# Fitting a nanobody to a putative cupin sugar epimerase

The target was a putative sugar epimerase of the cupin superfamily, from Actinomycetes, and the binder was a nanobody (VHH).

Target sequence, possibly a single domain of the protein: MRSDDLIASLDLAPHPEGGCFRRVYTSPLSLGDRAAVTSIYYLMTSAQPEGRLHRNRSDILHYHLEGGPIDYLLLGPDGDLRHERLHADRRDLLVPGGCWKASRLPAGVTYALVAEVVTPGFDFADHEFGTEAALAGSPHLDELRPFLHP

Starting nanobody: QVQLVESGGGLVQTGDSLRLSCAASGRTFSDAVLGWFRQAPGKERELVAAISWSGTSTYYADFAKGRFTISRDNAKNMLYLRMSSLKPEDTAVYYCAALLAEIKPDRPETYNYWGQGTQVTVSS

A model of the two together, with the target as the first chain:
């Protein structure tokens, strides 16, 4: 399986959101009490074709590197839900800080490899999983419920 | 080969202080969350404290707040736990661990690498 080869060659480990990842870069430059930027490889496979809904305080840039398409569901602070797809004909997506993000592989897709760039750099104090309570009152809760962290 | 090795455990008296150290080898963890966990006989492994890669964010279990201090030295690839005002209830094997994802630092199942543990015994 190509995804097994990528896990081995890129030294990827399981991610709590789903899929596999590795930290690639942590900037020695600072932005306040964070690195200026951090980046990862992120691999989603058909074994777990859904990325858990989460929100980060920082901006996250996504770049499609290899494999099939990957879909994103983005819930902004205005309550608007957007659907975005990354693949060969569109390889970049910015998810601004404060937006909820979930992801999935479309049916029949076996893997997608993405680079994610976080600025200011990632810190666990800035990350939050989506829950029923966090999304209480959203008209999109039913559509997002499959992506919630239990 | 990646290894985390704890040291500094031992037998101490109630009220004493102790500093645990964790040396990492085989890779640097300057980009990872580091944490201390403990396990008493017959109990589940539980978080003591966790610290972000930069040292700017920390998380402490309730029993550790005000008594324990987690710190790290990324240049030496070292993690530390200073424990003060020790009680018999703190008797446990203490483990250091590394979490690459930097998410949910309080959950042992998310950590990717573990040390072998060091025994801390606090007598009356």
């Amino acid at each position: 399986m190509r995804s097994d080869d990528l896990i081995a060659s890129l030294d990827l480990a399981p991610h709590p959101e789903g899929g596999c990842f590795r930290r690639v870069y942590t900037s020695p430059l600072s932005l306040g009490d964070r690195a200026a930027v951090t980046s990862i490889y992120y691999l989603m496979t058909s074994a777990q074709p859904e990325g858990r809904l989460h929100r980060n305080r920082s901006d996250i840039l996504h770049y499609h590197l290899e494999g099939g398409p990957i879909d994103y569901l983005l819930l902004g602070p205005d309550g608007d839900l957007r659907h975005e797809r990354l693949h060969a004909d569109r390889r970049d997506l910015l998810v601004p800080g404060g937006c909820w993000k979930a992801s999935r592989l479309p049916a029949g897709v076996t893997y997608a490899l993405v680079a994610e760039v976080v600025t200011p750099g990632f810190d666990f104090a800035d990350h939050e999983f989506g829950t029923e309570a966090a999304l209480a009152g959203s008209p999109h809760l039913d559509e997002l419920r499959p992506f919630l962290h239990p | 080969q990646v290894q985390l090795v704890e040291s500094g455990g031992g037998l101490v008296q109630t009220g004493d202080s102790l500093r645990l150290s964790c040396a990492a080898s085989g890779r640097t963890f300057s980009d990872a969350v580091l944490g201390w966990f403990r396990q008493a006989p017959g109990k589940e492994r539980e978080l003591v404290a966790a610290i972000s890669w930069s040292g700017t964010s920390t998380y402490y279990a309730d029993f550790a707040k005000g008594r324990f201090t987690i710190s790290r030295d990324n240049a030496k690839n070292m993690l530390y736990l200073r424990m003060s005002s020790l009680k018999p209830e703190d008797t446990a094997v203490y483990y250091c661990a590394a979490l690459l994802a930097e998410i949910k630092p309080d959950r042992p199942e998310t950590y990717n690498y573990w040390g072998q543990g060091t025994q801390v015994t606090v007598s009356s």

The site on the target drew on strands (including H15, F21, R23 and F129), a helical segment (F124, A125) and loops (including P16, D33, F122, D123 and H149), mixing aromatic rings with charged groups. Numbering is sequential along each chain and follows no antibody scheme.

All structures and binding outcomes here came from computation, not from experiment. Each trial made one or more replacements in the parent, meaning the best design up to that point.

## 1. E102->K

The CDR3 replacement E102->K was predicted to be harmful. The glutamate had formed a salt bridge with target R23 and rested against target F122, whereas the lysine variant could not be placed reliably. Reversing the charge probably turned attraction to the arginine into repulsion.

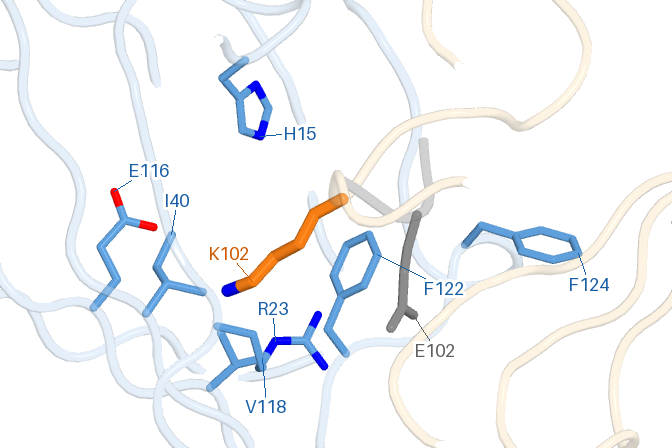
E102->K, with the old side chain in gray, the new one in orange, and target residues including R23 and F122 in blue. In every panel, a dashed line is a polar contact in that particular model; a bond that most other predictions lack is treated as absent in the text.

## 2. S57->R

With S57->R in CDR2, predicted affinity was lower. The serine had hydrogen-bonded to target D123 while lying against target F124. Arginine might seem a natural partner for an aspartate, but no dependable binding geometry emerged, perhaps because it was too long for a spot where a short hydroxyl already reached.

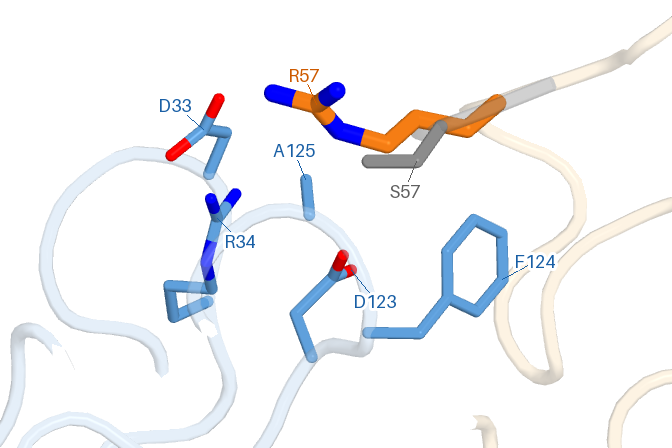
S57->R beside target D123 and F124.

## 3. E102->Y

E102->Y ranked lower than the parent, still the starting design. Tyrosine offered a ring to target F122 but no negative charge to target R23, and the modelled complex became uncertain. Together with the lysine result, this suggested that the position needed its acid, and that merely avoiding positive charge was insufficient.

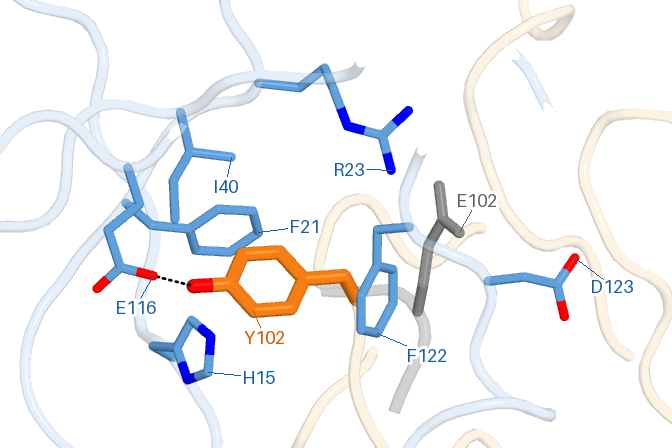
E102->Y among target F21, R23 and F122.

## 4. A101->F

A101->F in CDR3 came out behind in the prediction. The alanine methyl group had nestled against target P16 and F21. The variant yielded no trustworthy arrangement to inspect, but a phenyl ring plausibly needed more room than these neighbours allowed.

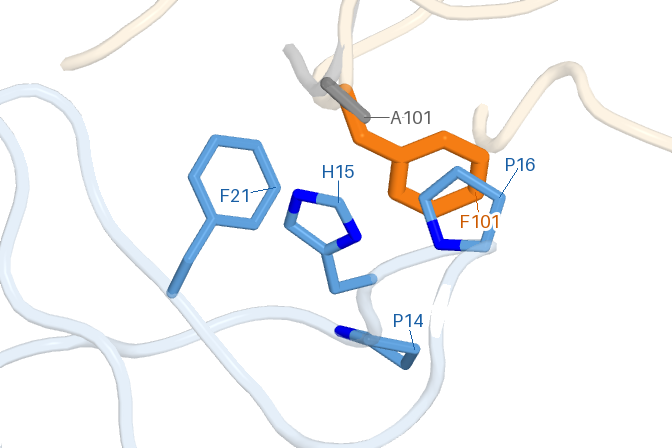
A101->F near target H15, P16 and F21.

## 5. T110->F

After T110->F in CDR3, the modelled interaction got much stronger. Threonine had made no lasting contact, while phenylalanine reached target P16, F129 and H149. Binder A101 also gained contact with target H15, and binder K104 lost it with target H149. The ring probably covered a nonpolar patch beyond threonine's reach. This design became the parent.

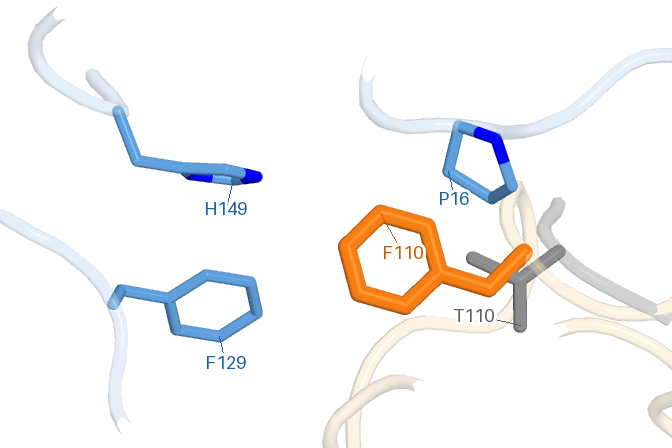
T110->F with target P16, F129 and H149.

## 6. S52->L

S52->L in CDR2 was predicted to be harmless, ranking about level with the parent. Serine had touched target F124, and leucine touched target D123 as well. Binder D31 and W53 gained interactions with target R23, but contacts with target T26 and F21 and a hydrogen bond to the target D33 backbone disappeared. Gains and losses may have cancelled, and serine stayed.

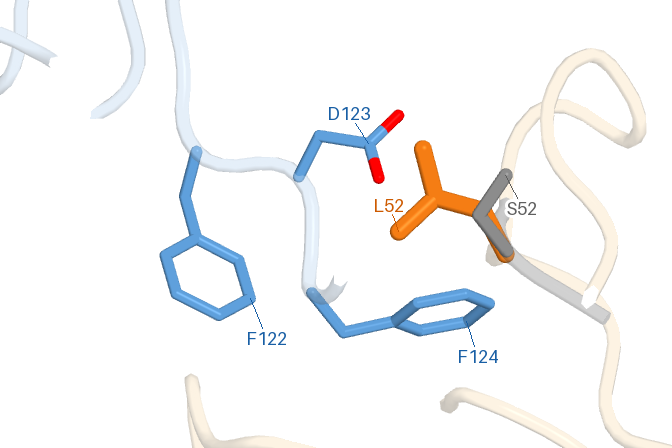
S52->L next to target F122, D123 and F124.

## 7. T58->M

T58->M in CDR2 left predicted affinity about the same. Both side chains only grazed target F124, so the longer, more hydrophobic methionine apparently found nothing further to bury. The parent was retained.

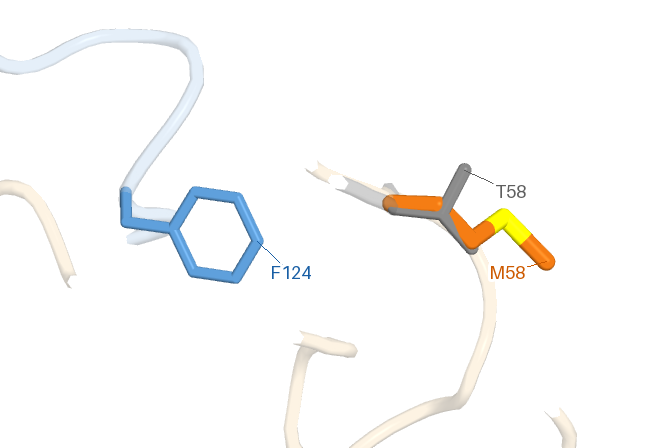
T58->M and target F124.

## 8. R107->Y

The design carrying R107->Y in CDR3 ranked lower. Arginine had hydrogen-bonded to the backbone of target P150. Tyrosine instead lay against target F129 and H149, hydrogen-bonding to the latter, while binder I103 lost its hold on target E17 and F129. The new ring may have competed with existing packing, and it was not kept.

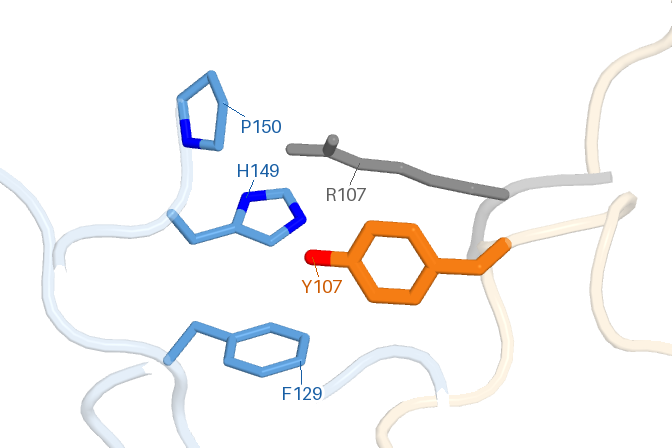
R107->Y alongside target F129, H149 and P150.

## 9. T58->V + E102->Y + I103->M

T58->V + E102->Y + I103->M came out far behind in the prediction. In the parent, T58 had been peripheral, E102 had paired with target R23, and I103 had contacted target P16, E17, H127 and F129. The variant could not be positioned with confidence. E102->Y had already been unfavorable alone, making it a likely contributor, but the effects of the other replacements could not be separated.

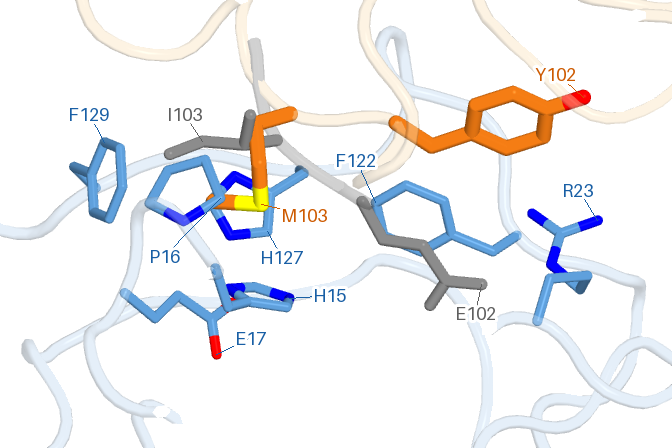
E102->Y + I103->M amid target P16, E17, R23, F122 and F129.

## 10. W53->D

W53->D in CDR2 was predicted to be helpful. Tryptophan had leaned on target T26, whereas aspartate formed a salt bridge with target R23, already the partner of binder E102. Matching the arginine's charge seemed to be worth more here than a large hydrophobic surface. The replacement joined F110 in the new parent.

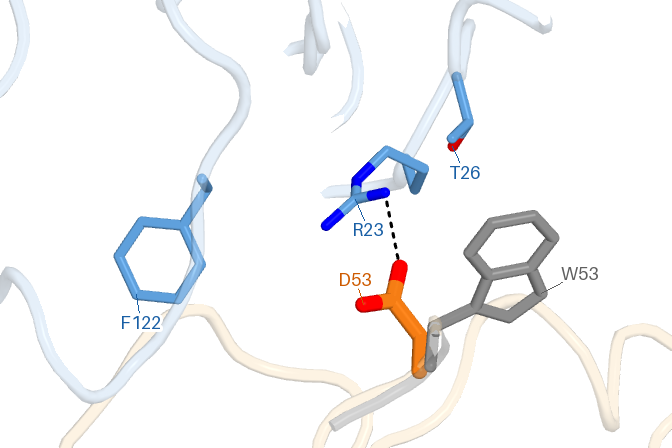
W53->D with target R23, T26 and F122.

## 11. R27->K

R27->K in CDR1 came out about even in the prediction. Arginine had made a salt bridge to target D11, while lysine had no consistent partner. That pairing apparently contributed little, as is common for salt bridges exposed to water. The parent kept its arginine.

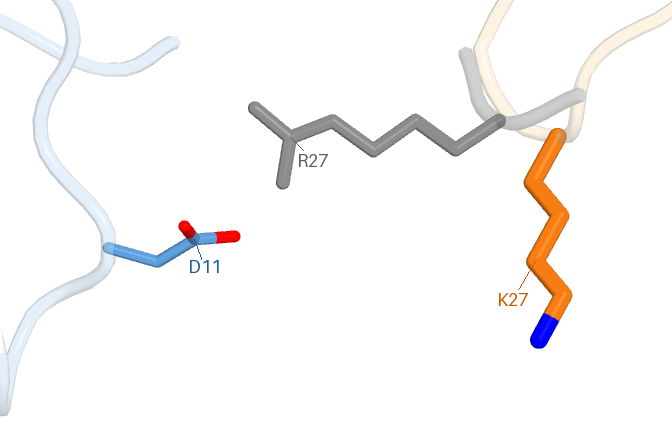
R27->K and target D11.

## 12. T56->N + K104->G + N112->S

Predicted affinity was higher with T56->N + K104->G + N112->S. Asparagine at binder position 56 preserved the hydrogen bond to the target D33 backbone and added packing against that residue. Position 104 only brushed target H127 before and after, and position 112 lost a marginal contact with target P14.

Elsewhere, binder E102 reached target I40 and binder F110 reached target E17, while binder I103 left target P16. Closer CDR2 packing or a resettled CDR3 could have explained the gain, but no replacement was tested alone. All three were carried forward.

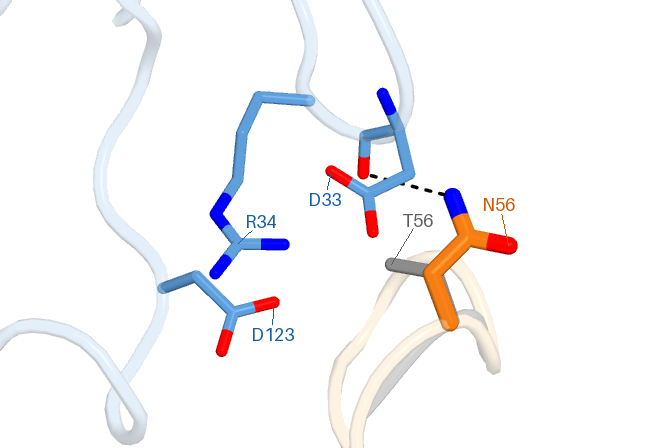
T56->N near target D33, R34 and D123.

## 13. S52->K + N56->K + I103->V

S52->K + N56->K + I103->V ranked far lower than the new parent. Binder S52 and N56 had hydrogen-bonded to target D123 and the target D33 backbone, respectively, and binder I103 had contacted target E17 and F129. No reliable complex was obtained. Long lysines may have disrupted close polar contacts despite the nearby acids, or valine may have fallen short; the trial could not distinguish these causes.

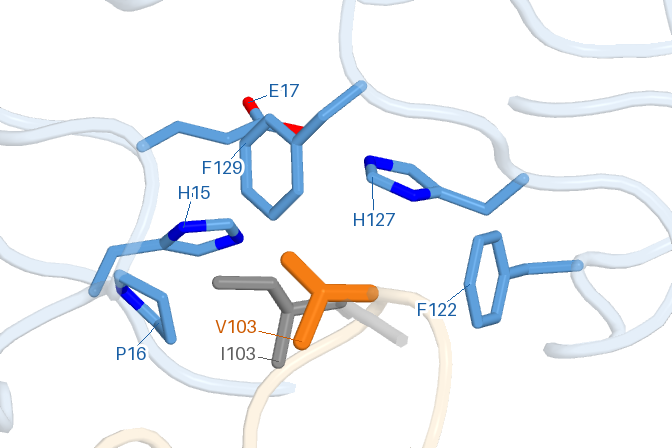
I103->V among target P16, E17, H127 and F129.

## 14. L100->G

The modelled interaction got much weaker with L100->G in CDR3. Leucine had pressed against target F21, which glycine scarcely reached, and a new contact between binder D31 and target R23 did not compensate. Removing the side chain probably cost hydrophobic burial and may also have loosened the loop.

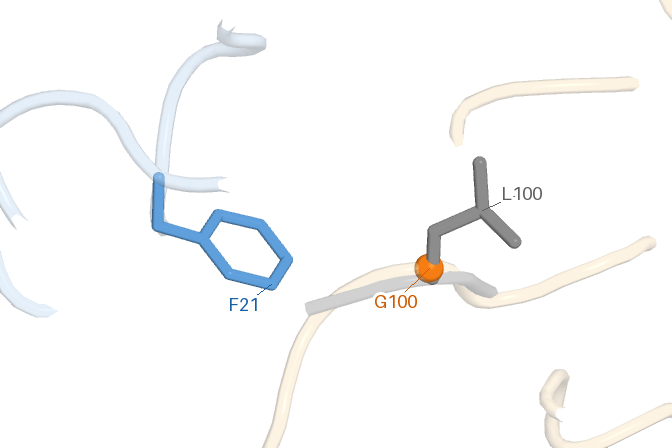
L100->G beside target F21.

## 15. Y59->M + G104->R + P105->V

Y59->M + G104->R + P105->V was predicted to be harmful. Methionine gave up most of tyrosine's contact with target F124, while valine preserved proline's. Arginine, unlike glycine, lay along target P16, F129 and H149 and hydrogen-bonded to that histidine. Neighbouring CDR3 contacts shifted both ways: binder I103 gained target H15 and P16, for example, but binder L100 lost target F21. The losses may have outweighed the additions, though no single replacement could be blamed.

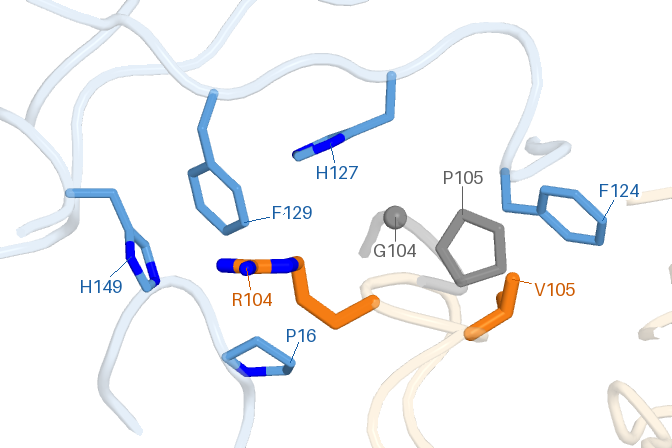
G104->R + P105->V with target P16, F124, F129 and H149.

## 16. R107->F

For R107->F, predicted affinity was lower. Arginine's hydrogen bond, in this parent to target H149, gave way to ring packing against target F129 and H149. Binder R27, S52 and F110 lost interactions with target D11, D123 and E17, respectively. Tyrosine had also ranked lower despite making a hydrogen bond, so the position seemed to prefer arginine's charge or flexibility over a rigid ring.

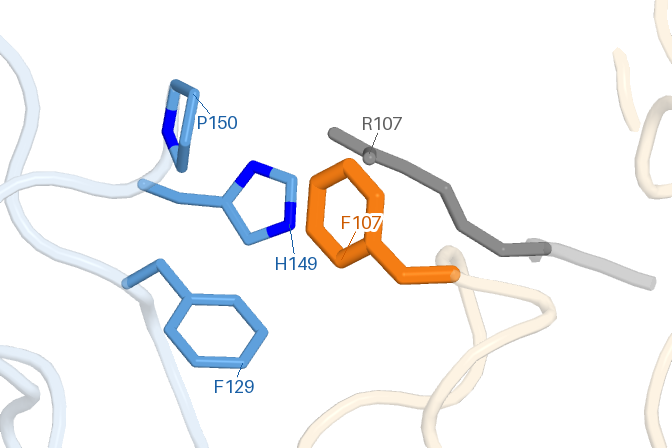
R107->F next to target F129, H149 and P150.

## The resulting design and what the predictions favored

The best design was the parent established in trial 12. It carried W53->D + T56->N + K104->G + F110 (from T110->F) + N112->S and ranked far higher than the start, with a confidently predicted interface.

Final nanobody: QVQLVESGGGLVQTGDSLRLSCAASGRTFSDAVLGWFRQAPGKERELVAAISDSGNSTYYADFAKGRFTISRDNAKNMLYLRMSSLKPEDTAVYYCAALLAEIGPDRPEFYSYWGQGTQVTVSS

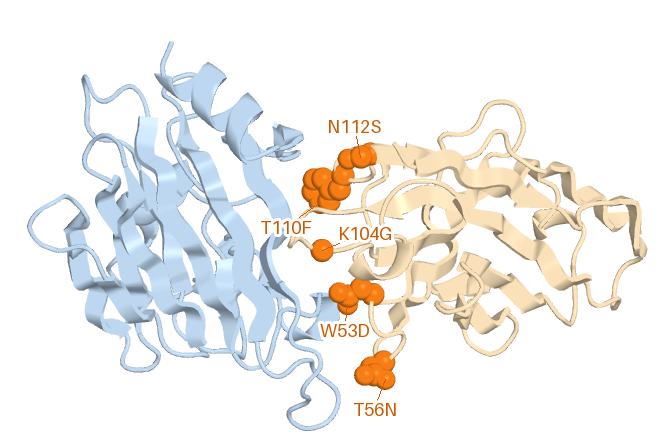
The final complex, with the target in pale blue, the binder in pale orange, and side chains that differ from the start as orange spheres.

The predictions favored a CDR3 whose hydrophobic side chains matched the space available: leucine at 100 against target F21, a small alanine at 101 beside target P16, and phenylalanine at 110 across target P16, E17 and F129. Binder I103 shared that last patch, although it was only replaced in combinations. Around target R23, they favored acids at binder positions 53 and 102.

Near target D123 and D33, the preferred design used compact hydrogen-bonding residues, binder S52, S57 and N56, though leucine was tolerated at 52. Binder V33, Y59 and P105 gathered around target F124. Binder positions 27 and 58 were indifferent to the single replacements tried.

The predictions argued against removing the binder's acid at 102, stripping the side chain from 100, or placing phenylalanine at 101, arginine at 57 or an aromatic ring in place of R107. Added bulk was favored where it reached the target from a previously idle position, and was neutral or unfavorable where the original side chain already had a partner.